# Substitutions in a minibinder for a SUF system NifU family Fe-S cluster assembly protein

The target is a SUF system NifU family Fe-S cluster assembly protein from Chloroflexota.

Target sequence: MDALYREAILDHYRHPRHKGTLDAADIHYHDSNPFCGDEIAIDLKVEDGKVVDAAFDGRGCAISQATASMLMEEVIGRTLDELKTWDKEYVLEMLGIEIGPVRLKCALLPLKVLKAGVWGLDEWPE

Starting binder sequence: SLEKKVLEIMEILVENGEFDEMGQRNFLDLVLLVYPDISLEEAKRAVRKVAEENPDDPEIREFGEKAIAYIERLIREQQ

Modelled complex:
């Protein structure tokens, strides 16, 4: 079971989903994490309180890039009200493997960027 | 096999042009992702073997040299 999650993460790194930018995005936010050197930008297109398109860009640690790729697939079709409830546990369950303390912020950075872009939050997801 | 997977991961980083320090960190993180119990010494030996087995691929050799240097630095930092 763990091997399937690990291979999925590797696949998202090799073949990132929705990497790039959106024309005329409703939300665009980027952050640089000086602790691990990651740069993540997220674009969202929102209609009637629902995410209808998403993209990420940037460069960073393999875990943050793979997590961003997975997150882009998860957000499309969701309401902003649903996204607001997403937390650290949502991200860790999405990855499906144990993330050690050194890489935890790498895993959480894409969700941090998304929430900062939508709601102006500036805290790490809990 | 370990060497085949290590080569696969090296090829991903080489194809992305990730030869800098962040690329070396990402390489090792991906190796540890697939083989969570591998030691740094085992990872280094695998990289060396892959580079030696691919003498006609200069990008694999260059990446391998950088990866070995990065891993050796981490080993020293653990001591």

Every structure here, and every gain, loss or lack of change in binding, is computed rather than measured.

## E18Y

The E18Y variant shows greatly diminished predicted binding. Glu18, in a binder loop, forms a hydrogen bond with target Tyr13 and a salt bridge with target Arg59. Tyrosine only rests against Arg59, and a new contact between binder Leu13 and target Tyr13 does not compensate. In this setting, a bulky, neutral ring seems a poor exchange for the carboxylate. The starting design remains the parent sequence.

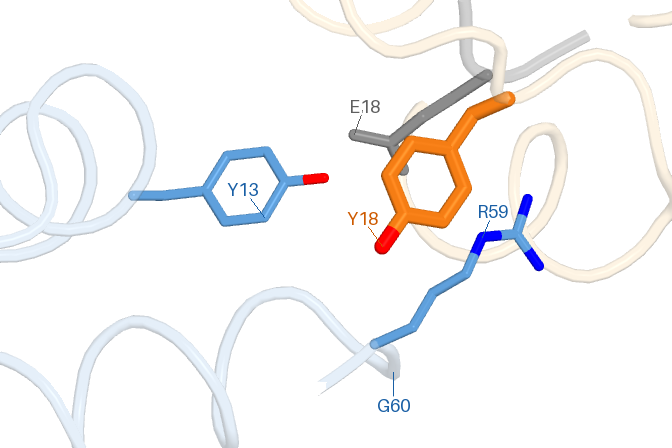
The E18Y substitution beside target Tyr13, Arg59 and Gly60, with the old side chain in gray, the new one in orange and target residues in blue. Only one of the repeated predictions is pictured each time, with dashes for its possible hydrogen bonds; the description keeps to bonds found in a majority of the models.

## E18M

E18M likely disfavors complex formation in the model. Methionine only grazes target Tyr13 and Arg59, giving up both polar bonds, while binder Leu13 again meets Tyr13. The penalty is smaller than with tyrosine, perhaps because a flexible chain is easier to accommodate. Glu18 stays.

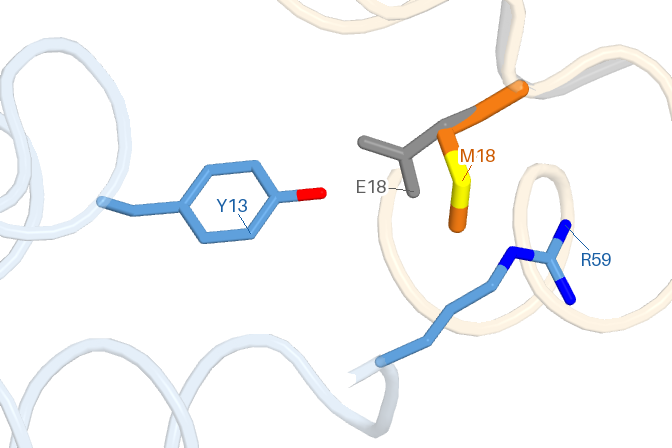
E18M with target Tyr13 and Arg59.

## V34F

Relative to the parent sequence, V34F is predicted to bind better. Val34, in the binder's second helix, hardly reaches target Arg6, Glu7 and Leu10, whereas phenylalanine lies against all three. The ring probably fills spare room, covering the leucine and the hydrocarbon stems of the two charged residues.

Elsewhere, binder Leu13 gains contact with target Tyr13, binder Pro36 leaves target Arg6, and binder Glu8 comes close to the like-charged target Glu7. The V34F variant becomes the parent sequence.

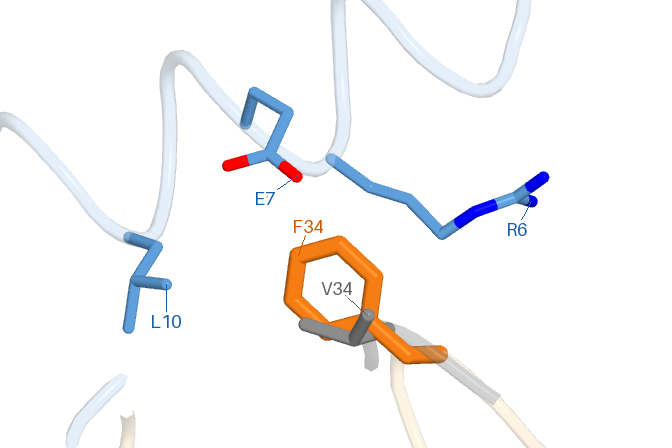
V34F with target Arg6, Glu7 and Leu10.

## I12W

With I12W, predicted binding is sharply diminished. Ile12, in the binder's first helix, fits against target Leu10, Tyr13 and Arg14. Tryptophan keeps the last two but loses Leu10. Binder Glu8 replaces Glu15 as the salt-bridge partner of Arg14, and binder Glu18 loses its hydrogen bond to Tyr13. The indole appears too large for a site that isoleucine already fills, so Ile12 is retained.

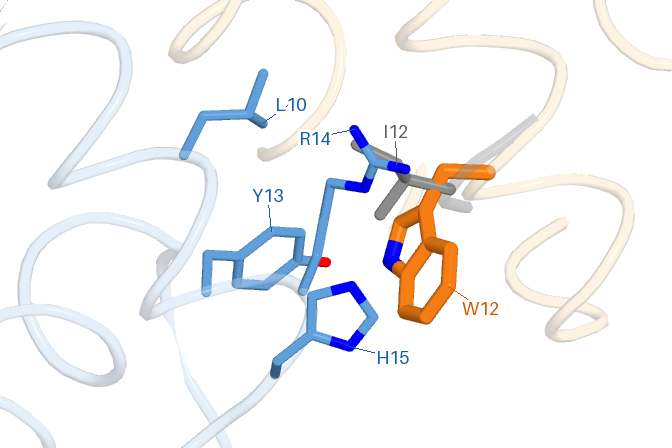
I12W with target Leu10, Tyr13, Arg14 and His15.

## L13Y

L13Y is expected to disfavor complex formation. Binder Leu13, in the first helix, touches target Tyr13, and tyrosine adds a hydrogen bond to that contact. Binder Asp29 and Leu33 also gain contacts, with target Arg103 and Ile63 respectively.

However, binder Glu18 loses its hydrogen bond to target Tyr13, binder Met22 leaves target Gly60, and binder Asn26 loses its bond to the backbone of target Ala62. Making room for the long ring may unsettle the second helix. The substitution is dropped.

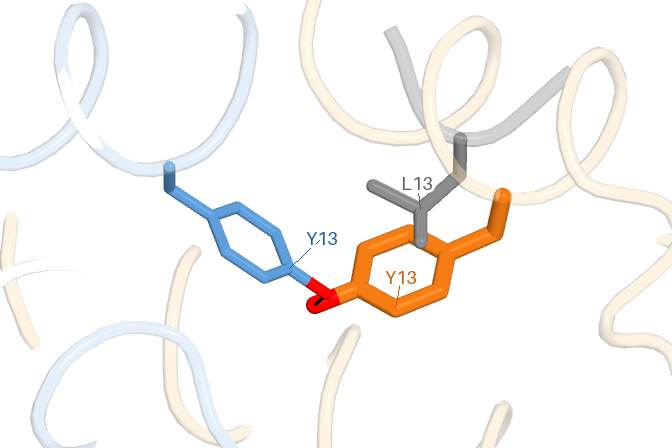
L13Y with target Tyr13.

## N26K

Compared with the parent sequence, N26K probably binds far worse, according to the prediction. Asn26, in the binder's second helix, hydrogen bonds to the backbone of target Gly60 and Ala62 and nestles against Cys61 and Ala62. Lysine trades all of this for contact with target Tyr13, and the salt bridge from binder Glu18 to target Arg59 also disappears. A short amide can both donate and accept hydrogen bonds, which seems to suit this stretch of backbone. Asn26 stays.

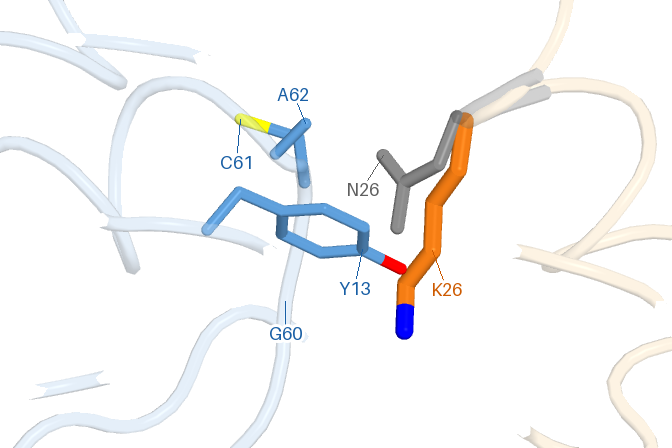
N26K with target Tyr13, Gly60, Cys61 and Ala62.

## F34Y

The F34Y variant has much weaker predicted binding. Tyrosine keeps the phenylalanine's contacts with target Arg6, Glu7 and Leu10 and adds a hydrogen bond to Glu7, so the contacts do not explain the loss. One possibility is that stripping water from the hydroxyl costs more than the new bond returns. Phe34 is retained.

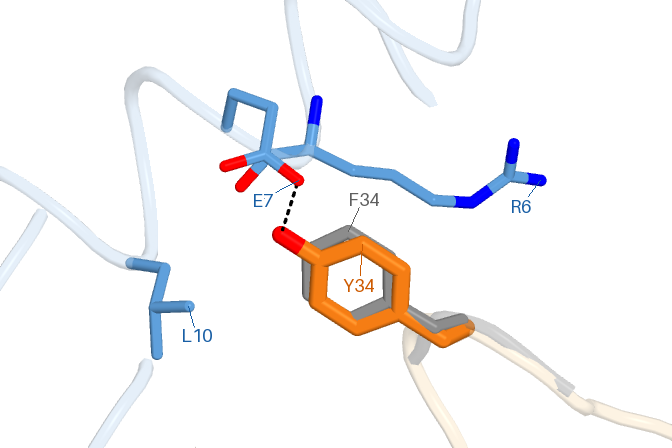
F34Y with target Arg6, Glu7 and Leu10.

## N16K

N16K likely favors complex formation in the model. Asn16, in the binder's first helix, only brushes target Tyr13. Lysine lies along target Tyr13 and Arg14 and forms a hydrogen bond with the Tyr13 backbone. Its length probably lets the hydrocarbon stem make contact while the amine reaches a backbone carbonyl, despite the positive charge of Arg14 nearby. The parent sequence now carries both V34F and N16K.

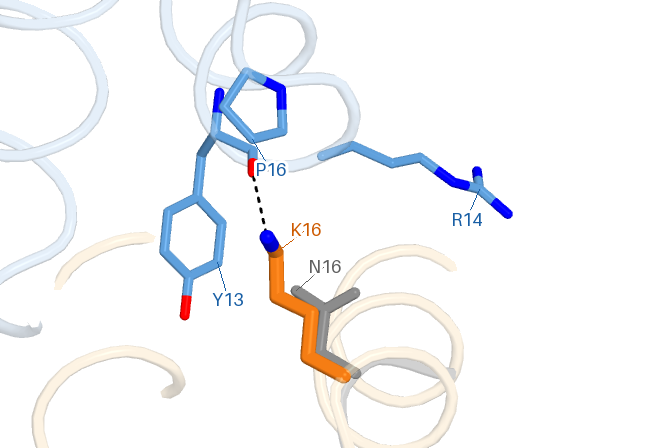
N16K with target Tyr13, Arg14 and Pro16.

## D29E

Relative to the parent sequence, D29E is predicted to bind about the same. Asp29, in the binder's second helix, forms a salt bridge with target Arg103. The longer glutamate still touches that arginine, but exchanges the bridge for a hydrogen bond to the backbone of target Ala62. The two arrangements seem comparable, and Asp29 stays.

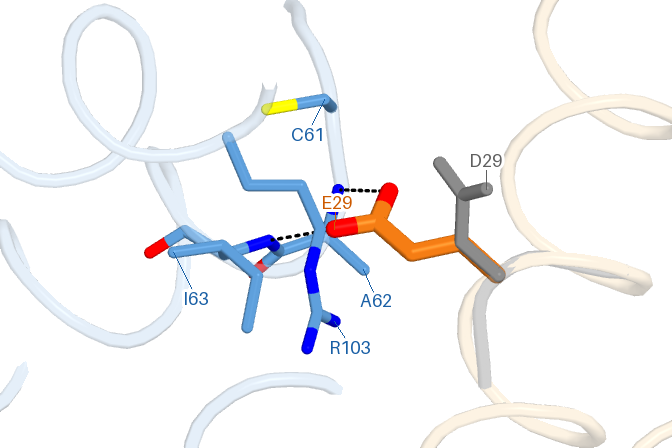
D29E with target Cys61, Ala62, Ile63 and Arg103.

## N26L

With N26L, predicted binding is diminished. Leucine resembles asparagine in size and sits against target Gly60 and Cys61, but its side chain cannot form the hydrogen bonds to Gly60 and Ala62. Binder Glu18 loses its bond to target Tyr13 and binder Met22 leaves Gly60, although binder Leu33 gains contact with target Arg103. Together with the lysine result, this suggests that the site needs both compact shape and suitable polar groups. Asn26 is kept.

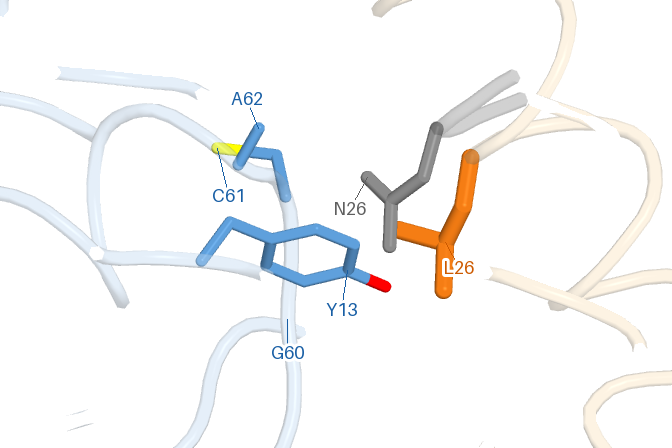
N26L with target Tyr13, Gly60, Cys61 and Ala62.

## D37G

D37G is expected to leave complex formation essentially unaffected. Neither aspartate nor glycine makes lasting contact with the target from this binder loop position, which probably explains why the side chain matters little. The parent sequence is unchanged.

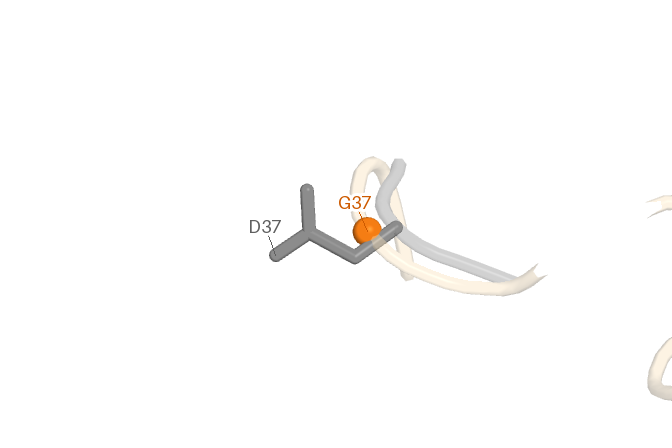
D37G, with no target residue close enough to be drawn.

## E18M in the V34F/N16K background

Against the present parent sequence, E18M probably binds about as well, according to the prediction. Methionine again gives up the hydrogen bond to target Tyr13 and the salt bridge to target Arg59, only skimming these residues and Gly60. Binder Lys16 also loses contact with target Arg14.

This time, however, binder Asn26 picks up a hydrogen bond to Tyr13. That replacement, or the support of Phe34 and Lys16, may offset the earlier penalty. The substitution is not adopted, but it shows that an outcome can depend on the surrounding sequence.

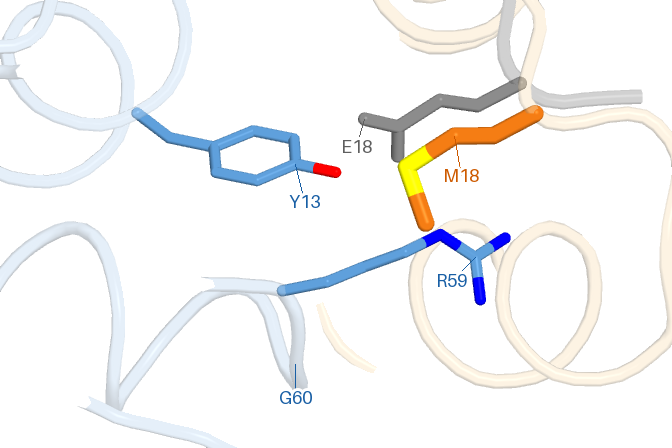
E18M with target Tyr13, Arg59 and Gly60.

## L13H

The L13H variant shows roughly preserved predicted binding. Histidine keeps the leucine's contact with target Tyr13 and adds a hydrogen bond to it. Binder Glu18 loses its own bond to that tyrosine, and binder Lys16 leaves target Arg14. Unlike L13Y, this substitution spares the contacts of binder Met22 and Asn26, which may be why the smaller ring is tolerated. Leu13 stays.

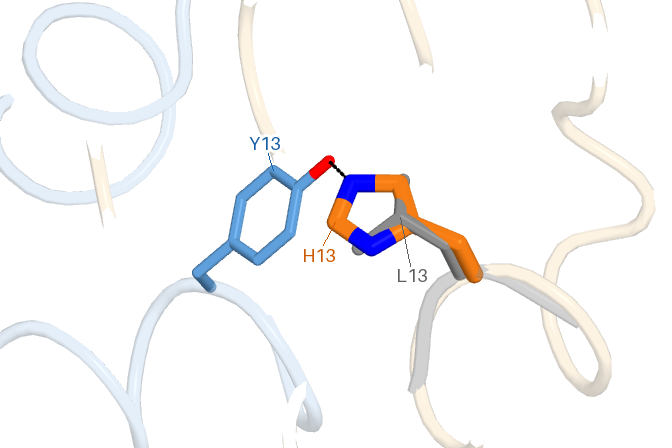
L13H with target Tyr13.

## K5P

K5P is predicted to strongly disfavor complex formation. Lys5, in the binder's first helix, forms a salt bridge with target Glu7, whereas proline makes only glancing contact with target Arg6. Binder Glu8, Leu33 and Phe34 gain contacts, but Glu18, Asp20 and Met22 lose their salt bridges or packing with target Arg59. Proline lacks a backbone NH and may distort the helix, adding a wider shift to the loss of charge pairing. Lys5 is retained.

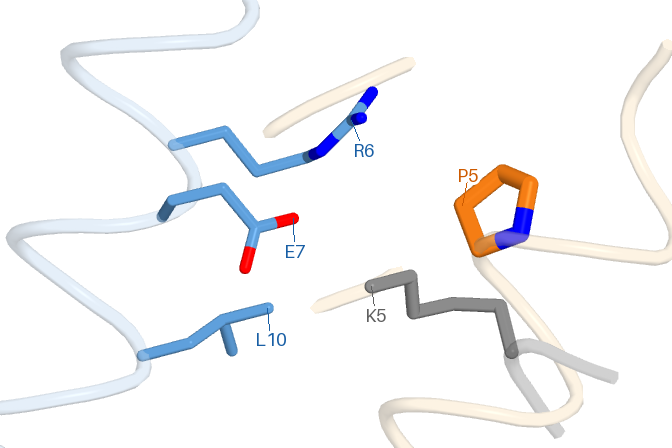
K5P with target Arg6, Glu7 and Leu10.

## M22Y

Relative to the parent sequence, M22Y is expected to bind worse. Met22, in the binder's second helix, lies over target Gly37, Arg59 and Gly60. Tyrosine keeps the last two and adds hydrogen bonds to target Asp38 and the backbone of Cys61. Yet it loses Gly37, and binder Leu13 and Glu18 both let go of target Tyr13. Flexible methionine may follow this glycine-rich surface better than a rigid ring does. The substitution is dropped.

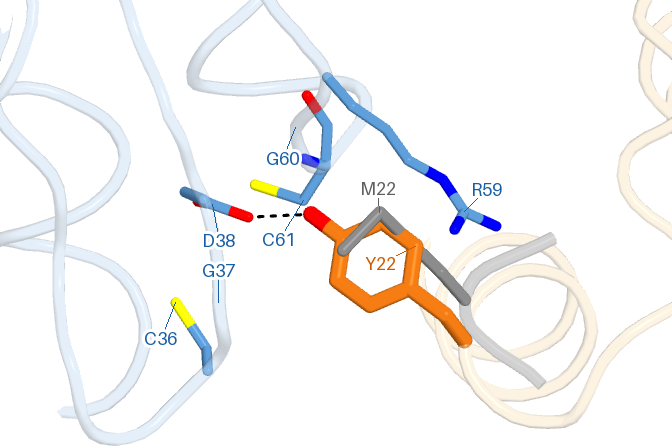
M22Y with target Cys36, Gly37, Asp38, Arg59, Gly60 and Cys61.

## D20Q

With D20Q, predicted binding is largely preserved. Asp20, in the binder loop, forms a salt bridge with target Arg59, while glutamine has no persistent partner on the target. Binder Glu18 loses its bond to target Tyr13 and binder Met22 leaves Arg59, but binder Arg25 and Asp29 settle against target Cys36 and Arg103 respectively. The lost bridge may be dispensable because Glu18 still pairs with the same arginine. Asp20 stays.

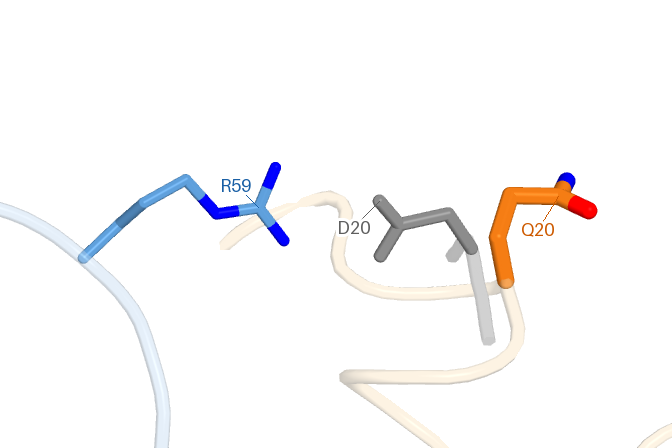
D20Q with target Arg59.

## E18I

E18I likely has little effect on complex formation in the model. Isoleucine gives up the glutamate's bonds to target Tyr13 and Arg59 and only grazes Tyr13. As with methionine in this background, binder Asn26 takes over hydrogen bonding to the tyrosine, and binder Asp20 still pairs with Arg59. These alternatives may make Glu18 replaceable, but nothing is gained and it is kept.

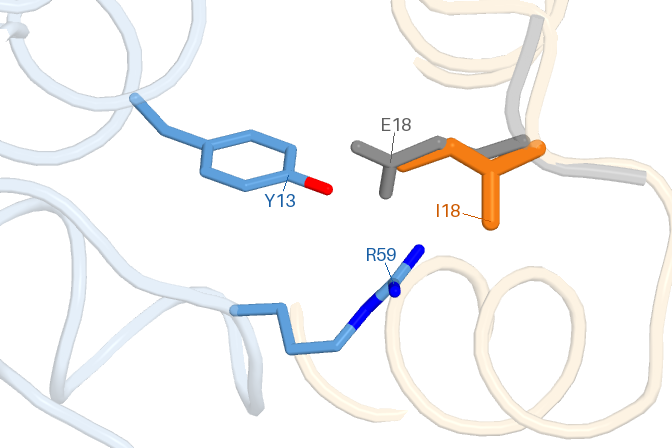
E18I with target Tyr13 and Arg59.

## D29W

Compared with the parent sequence, D29W is predicted to bind about equally well. Tryptophan gives up the salt bridge to target Arg103 and spreads across target Ile9, Ala62, Ile63, Ile97 and Arg103. There is evidently room for a large side chain, but the added nonpolar contact seems only to balance the lost charge pair. Asp29 is retained.

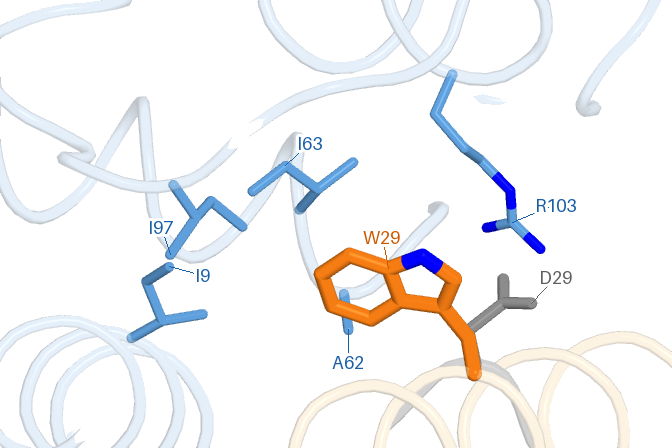
D29W with target Ile9, Ala62, Ile63, Ile97 and Arg103.

## K5N

The K5N variant shows diminished predicted binding. The short, neutral asparagine loses the salt bridge to target Glu7 and finds no stable contact in its place. With no other contact changing, this points to the value of the charge pair itself, and suggests that the larger proline penalty includes a structural cost. Lys5 stays.

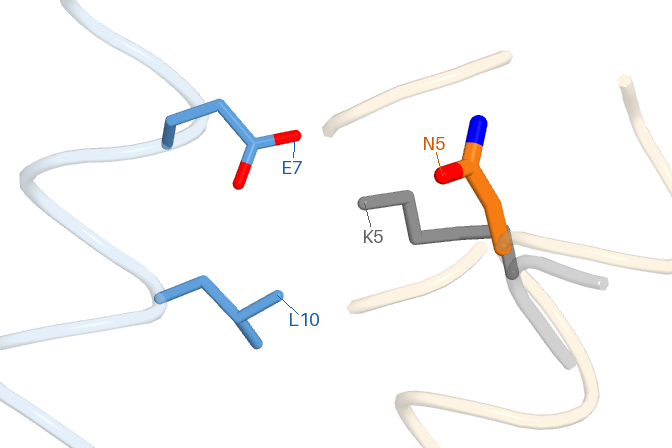
K5N with target Glu7 and Leu10.

## The resulting design

The best design overall carries V34F and N16K. It is predicted to bind better than the starting design, and its interface is modelled with confidence.

Final binder sequence: SLEKKVLEIMEILVEKGEFDEMGQRNFLDLVLLFYPDISLEEAKRAVRKVAEENPDDPEIREFGEKAIAYIERLIREQQ

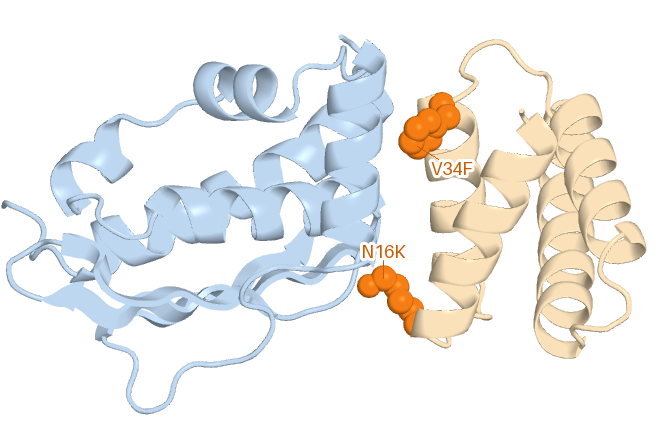
The whole final complex, with the target in pale blue, the binder in pale orange and the side chains that differ from the start as orange spheres.

## What this target wants from a binder

The predictions favor close nonpolar packing along the target helix that runs through Arg6, Ile9, Leu10 and Tyr13. Binder Ile9, Ile12, Leu13, Leu30, Leu33 and Phe34 cover this face, although Ile9, Leu30 and Leu33 are not tested by substitution. Position 34 does best with a plain aromatic ring, and position 12 with isoleucine rather than tryptophan. The two predicted gains both come from lengthening or enlarging a side chain that previously only just reached the target.

Among polar contacts, the models favor a positive charge at binder position 5 opposite target Glu7, a lysine at 16 reaching the backbone of target Tyr13, and an asparagine at 26 bonding to the backbone of target Gly60 and Ala62. Beside these last residues, flexible Met22 is preferred to tyrosine. Binder positions 18, 20 and 29 each tolerate losing their salt bridge in the improved background, though position 18 is sensitive in the starting design.

The predictions argue against proline at binder position 5, lysine or leucine at 26, and bulky rings where they displace neighboring contacts. An extra hydrogen bond is not sufficient grounds for a substitution: tyrosine adds hydrogen bonding at binder positions 13, 22 and 34, and lowers predicted binding each time.